Target, a VOC domain-containing protein: MDVEFQPGRNIAMKIPPHEHQNTVRFYRDVLRFTEMPATGGDDTPRFEFGDKVLWLDKVPGLSQAEIWLEVITNDIGEAAEYLKEQDCHRRDEIEPLPEGLKAFWISSPSNIIHLVASSDDT

Starting nanobody, numbered sequentially along its chain: QVQLVESGGGSVQAGGSLRLSCAASGVTDSLTLMGWFRQAPGKQREFVAAITVKDGTTYYADSVKGRFTITRDNAKNTMYLQMDSLKPEDTAVYYCNAERVEGSLLLREYWGQGTQVTVSS

A model of the two together, with the target as the first chain:
Amino acid sequence: MDVEFQPGRNIAMKIPPHEHQNTVRFYRDVLRFTEMPATGGDDTPRFEFGDKVLWLDKVPGLSQAEIWLEVITNDIGEAAEYLKEQDCHRRDEIEPLPEGLKAFWISSPSNIIHLVASSDDT
Amino acid sequence: QVQLVESGGGSVQAGGSLRLSCAASGVTDSLTLMGWFRQAPGKQREFVAAITVKDGTTYYADSVKGRFTITRDNAKNTMYLQMDSLKPEDTAVYYCNAERVEGSLLLREYWGQGTQVTVSS
């Protein structure tokens, strides 16, 4: 098969603002997971989570926490066509992507957001 | 795209010193963090040191604190790892690493090809 999919490295927990501080304390102080270095940008906390990175995003407007996942593909154009043929719903309105990033958003059948990104940029 | 090239590896007796360099080229203005990892034969890659691009904050693995120093020359887009008081346990392939972060699922990582460091007793 031409198009391939692999799990990405990143997991994003999208967290309502009123729950965010306690969630960060949970991973940092209760579970005592290894917190990764700050990036110097927006300073979203991130933790080692096996071979993944768990990001704890504060997201205004959410009523419940959500998990967003990452999928890596060898061909972003073919991935888009293939997923369309499989009746997968695009969700590009959910969050803007940086200019030039070969990626798009989808919902899984259970309505979990996934970023589909090209391996070209990793 | 970002390309990373390591240099400065080699062989040294225990107690000696080496200085590794990592030159970054390409679209480097958006990098946020640079660092070093190492991998000994039969072991998993492990974190060694990192430095933030914006403000120069440094991080070190416990096993190298006080012996290794990471620095960065902004003008040359080059990162350095000064390794002093080297031990046979430091023998590994050392990899330069850089990150671009534009959001939580928008982490992009770049890796060099590695440079061998061998410390003999």

All structures and outcomes here were predicted by a model, and no binding was measured.

## Variant 1: L33→I

In CDR1, the binder's L33 rested against target P37. The L33→I variant was predicted to engage the target about as strongly as the starting design, which remained the incumbent. Isoleucine only grazed target P37, A38 and R46, suggesting that close packing at this position mattered little.

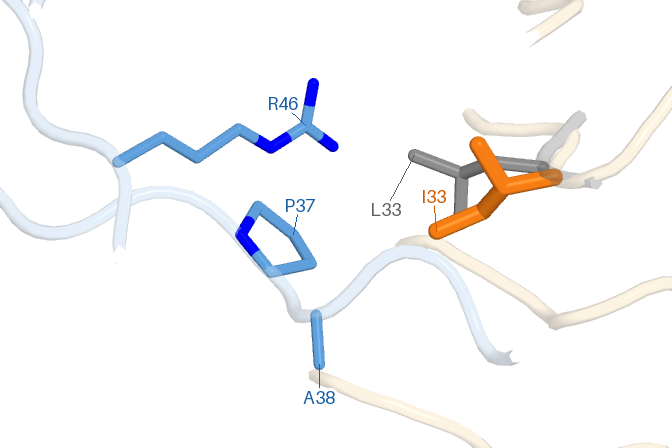
L33→I, with the old side chain in gray, the new one in orange and target P37, A38 and R46 in blue. Dashes in these pictures mark polar contacts in a single prediction; the discussion ignores those that don't recur across predictions.

## Variant 2: E102→W

E102→W replaced a CDR3 glutamate that lay against target P98. The modelled hold tightened, and this variant became the incumbent. Tryptophan spread across the target's P98, G100 and L101, a loop that probably suited a broad ring better than a charged group. Elsewhere, binder S104 gained a hydrogen bond to target K14, while binder R108 lost its salt bridge to target E70.

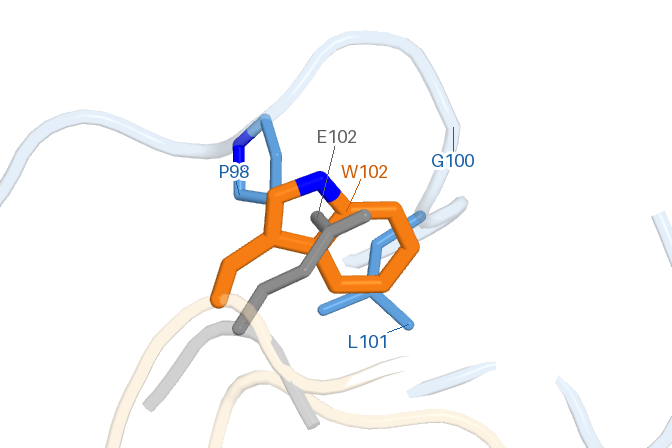
E102→W beside target P98, G100 and L101.

## Variant 3: L105→I

The binder's L105, in CDR3, sat among target N10, I11, A12, W68, W105 and L115. For L105→I, the predicted outcome was a gain of affinity, and the swap was kept. The binder shifted, leaving isoleucine against target W105 and L115, while binder W102 traded target G100 and L101 for L97 and a hydrogen bond to the P96 backbone. The benefit may have come from this resettling, since the isoleucine's own contacts did not explain it.

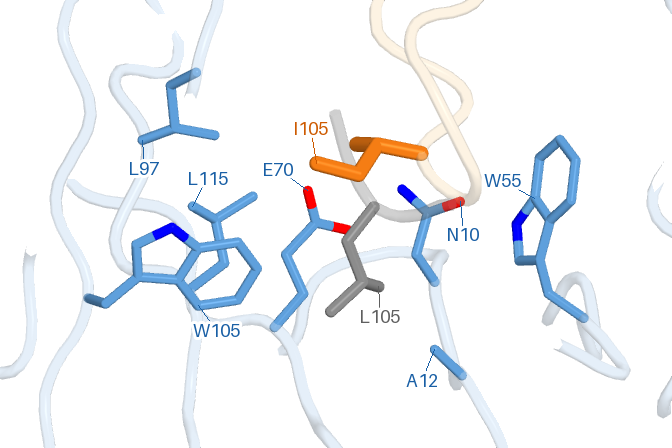
L105→I with target residues including N10, A12, W105 and L115.

## Variant 4: T32→D + Y59→H + L107→I

In the incumbent, T32 of CDR1 brushed target T39, Y59 of CDR2 met target A38, and L107 of CDR3 lay on target L101. The variant with all three swaps was predicted to bind more strongly and became the new incumbent.

The binder moved again. Its D32 still only brushed target T39, but H59 settled on target P37 and I107 on target W55. Framework residues F37 and Q44 also reached target M36 and G50, respectively. The new packing plausibly helped, though no single swap could be credited.

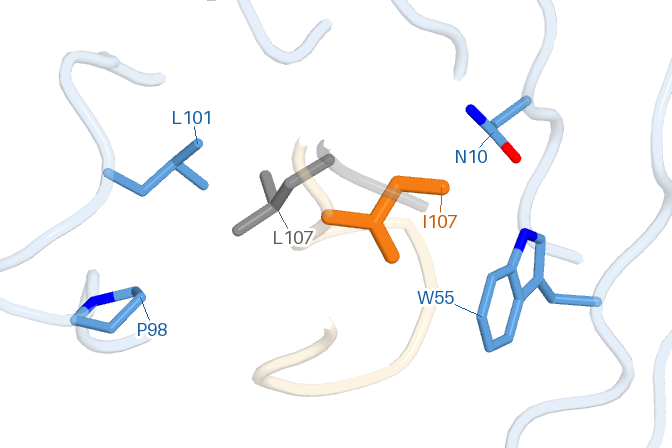
L107→I with target N10, W55, P98 and L101.

## Variant 5: I107→Y

I107→Y put an aromatic ring where the binder's isoleucine touched target W55. The computed hold became far looser, and isoleucine stayed. Tyrosine still met target W55 and added packing and a hydrogen bond at N10, while binder E109 lost its own bond to that asparagine. The ring may have been too bulky, although the contacts alone did not account for so large a drop.

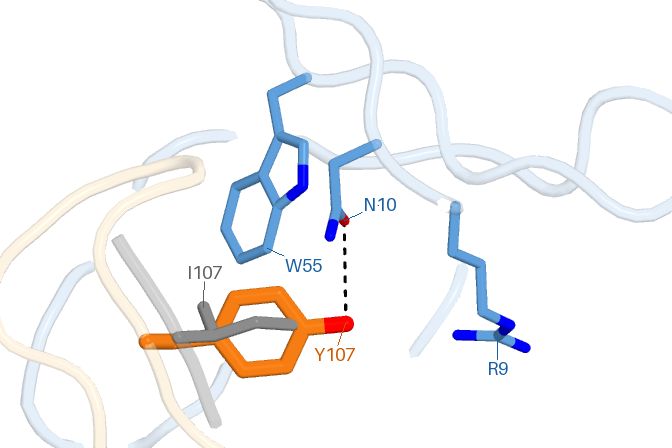
I107→Y near target R9, N10 and W55.

## Variant 6: V101→T + E109→Q + Y110→E

Within CDR3, V101 touched target T39, E109 formed a salt bridge with target R9 and a hydrogen bond with N10, and Y110 hydrogen-bonded to target D121. The predicted outcome of swapping all three was a large loss of affinity, so none was kept. Binder T101 touched target T39 and D42, Q109 lost the salt bridge, and E110 brought a negative charge close to target D121. Lost attraction and added repulsion were likely contributors, but their effects could not be separated.

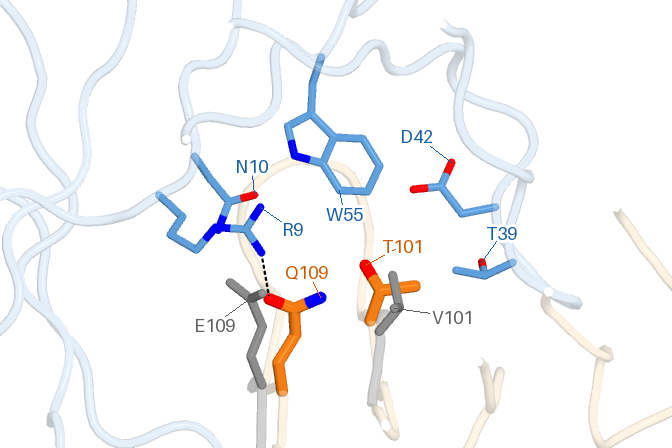
V101→T + E109→Q with target R9, N10, T39, D42 and W55.

## Variant 7: Y110→Q

The binder's Y110 leaned on target D121 and hydrogen-bonded to it. The Y110→Q variant was expected to bind about as strongly as the incumbent, which stayed in place. Glutamine found no lasting partner, and binder E109 lost its hydrogen bond to target N10. Both that bond and the tyrosine's contacts therefore appeared dispensable.

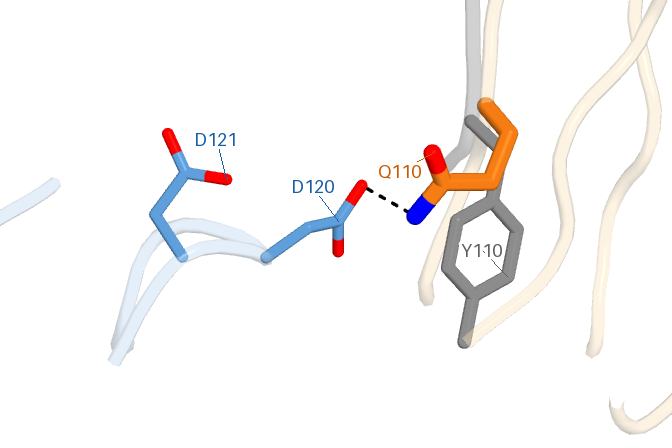
Y110→Q beside target D120 and D121.

## Variant 8: S104→N

S104→N enlarged a CDR3 serine that nestled against target W55 and D57 and hydrogen-bonded to the latter. The predicted hold loosened, and the swap was dropped. Asparagine kept the bond to target D57 and added a backbone hydrogen bond with W55, but the binder shifted and its framework lost contacts with target M36, E48 and G50. Making room for the larger side chain may have cost more than the new bond returned.

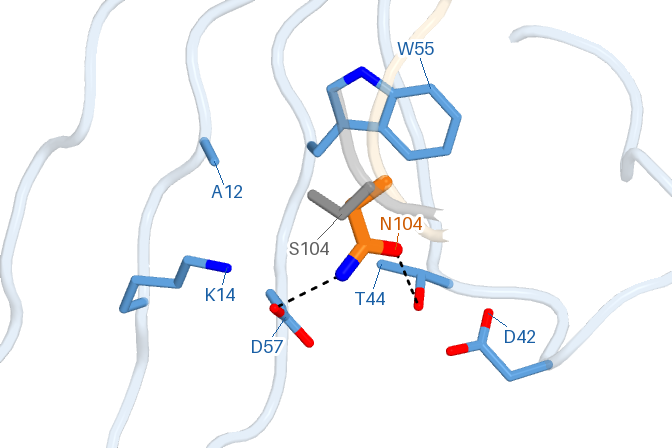
S104→N with target residues including K14, W55 and D57.

## Variant 9: E99→G + I105→F + I107→L

In the incumbent's CDR3, E99 formed a salt bridge with target R46, and I107 touched target W55. Binder I105 by now lay among target N10, I11, A12, W55, W105 and L115. Together, the swaps brought a large predicted loss of affinity and were discarded.

Glycine gave up the salt bridge, phenylalanine reached target W68, and leucine made a backbone hydrogen bond with target N10. The binder moved, and its framework left target M36 and G50. The missing charge, a more flexible loop or the extra bulk could each have contributed.

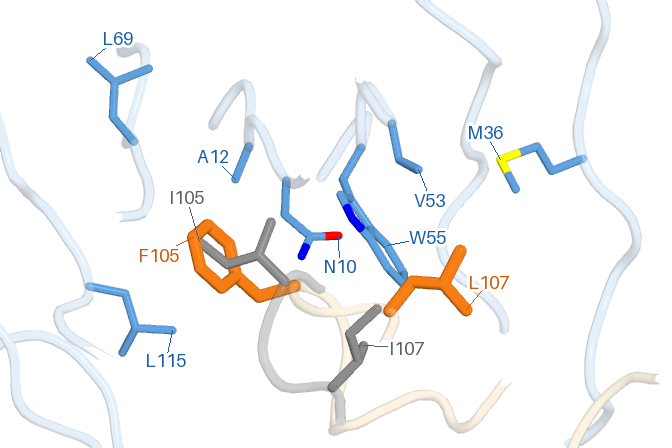
I105→F + I107→L with target residues including N10, A12, W55 and L115.

## Variant 10: S104→D

Binder S104 offered a small, neutral hydrogen-bonding partner to target D57, next to W55. The S104→D variant engaged the target far less strongly in the prediction, so the incumbent stood. Aspartate gained a salt bridge with target K14 but sat close to the target's acidic D57 and E95, where repulsion probably outweighed the gain. Along with the asparagine result, this suggested a need for a small, uncharged residue.

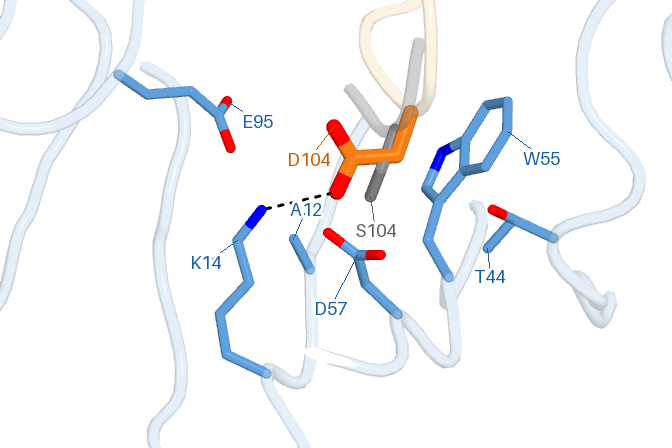
S104→D with target residues including K14, D57 and E95.

## Variant 11: Y110→F

Y110→F removed the binder tyrosine's hydroxyl at its contact with target D121. The modelled hold was neither clearly tighter nor looser, and tyrosine was retained. Phenylalanine only skimmed target D121, while binder I107 picked up target N10. As with glutamine, the hydrogen bond at this position seemed to be worth little.

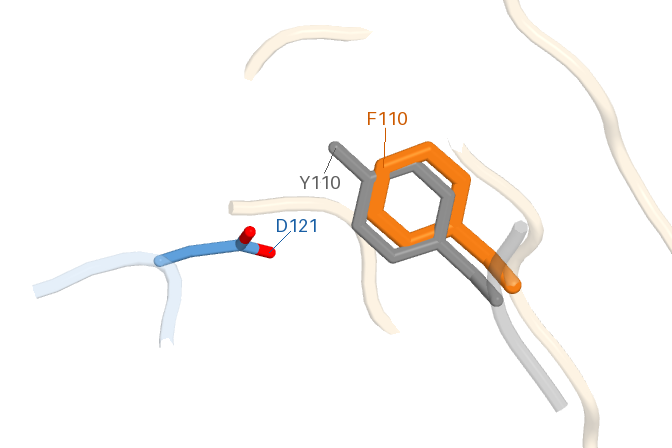
Y110→F beside target D121.

## Variant 12: V101→E

The binder's V101 rested on target T39. For V101→E, the predicted outcome was a steep loss of affinity, and valine stayed. The binder could not be placed reliably, so no new contacts could be read. One possible reason was that a longer, negative side chain fitted poorly beside the target loop carrying T39 and the acidic D42.

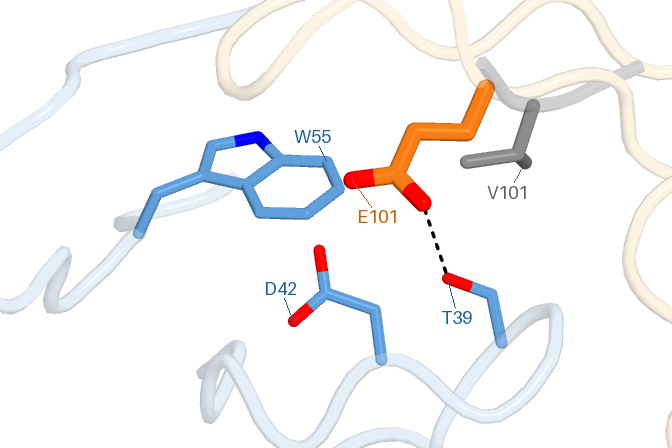
V101→E with target T39, D42 and W55.

## Variant 13: L106→E + R108→Y + Y110→M

In CDR3, L106 lay against target L101, W105 and L115. Binder R108 hydrogen-bonded to the backbone of target S119 and paired with target D121, which binder Y110 also touched. The triple variant was predicted to bind far less strongly than the incumbent and was set aside. It yielded no trustworthy binding geometry. Placing a charge in a hydrophobic patch and removing a salt bridge were both plausible causes, though neither was tested alone.

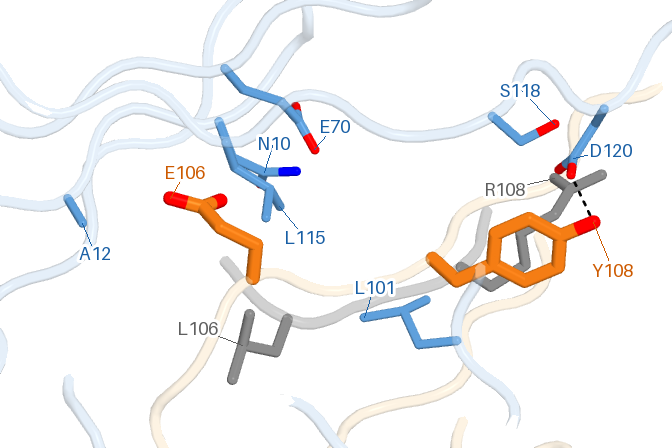
L106→E + R108→Y with target residues including L101, L115, S118 and D120.

## Variant 14: E99→W

E99→W replaced the binder glutamate that paired with target R46. The computed hold was looser, leaving the incumbent unchanged. Tryptophan lay against target R46 and W55, but the added packing apparently did not make up for the salt bridge. This agreed with the decline of the combination containing E99→G.

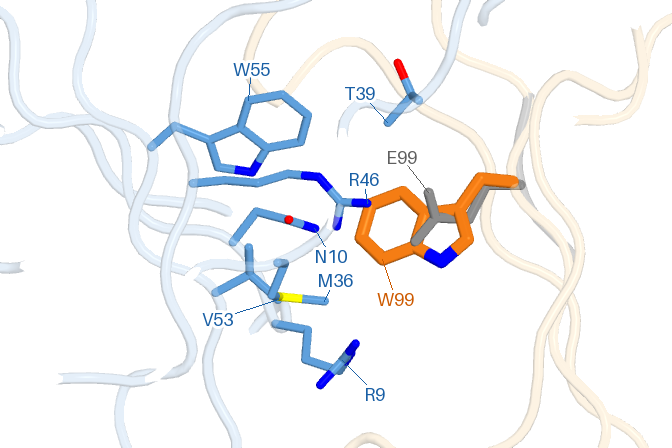
E99→W with target residues including M36, R46 and W55.

## Variant 15: A50→L

The binder's A50, in CDR2, made only glancing contact with target P37. The predicted outcome for A50→L was a loss of affinity, and alanine was kept. Leucine pressed against target P37, as did binder T57, but framework F37 traded target M36 for R9, and framework Q44 lost target G50. The extra bulk may have disturbed how the framework sat.

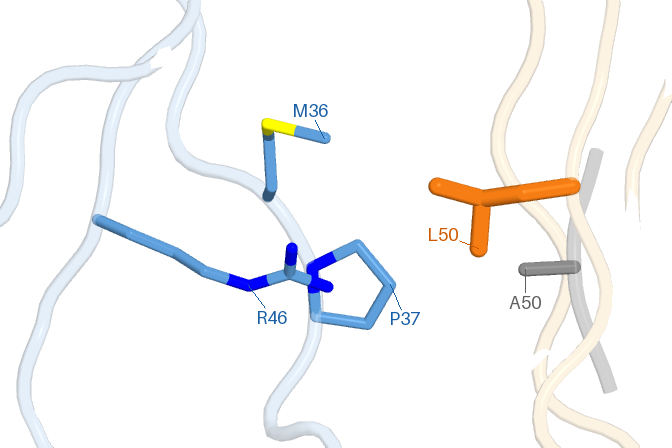
A50→L near target M36, P37 and R46.

## The resulting design

The best design overall was variant 4, which carried T32→D + Y59→H + E102→W + L105→I + L107→I. It was predicted to bind far more strongly than the starting nanobody, and its interface was modelled with confidence.

Final sequence: QVQLVESGGGSVQAGGSLRLSCAASGVTDSLDLMGWFRQAPGKQREFVAAITVKDGTTHYADSVKGRFTITRDNAKNTMYLQMDSLKPEDTAVYYCNAERVWGSILIREYWGQGTQVTVSS

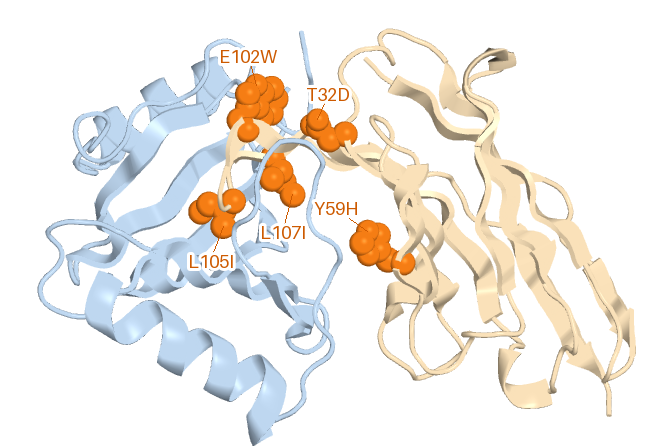
The final complex, with the target in pale blue, the binder in pale orange and side chains that differ from the start as orange spheres.

## What the predictions favored

CDR3 carried most of the interface. The predictions favored a broad aromatic at binder position 102, against the target's P98–L101 loop, and aliphatic side chains at 105 to 107, against the surface around target W55, W105 and L115. They also preferred an acid at binder position 99 facing target R46, a small neutral serine at 104 beside target D57, and a compact valine at 101. The salt bridges from binder R108 to target D121 and from binder E109 to target R9 looked worth keeping, though these residues were changed only in combinations. Binder positions 33 and 110 tolerated the single swaps tried.

The predictions disfavored acids at binder positions 101 and 104, and possibly 106, as well as the larger side chains tried at 50, 99, 104 and 107. A new local contact was no assurance of better predicted binding, particularly when the framework lost its footing near target M36 and G50.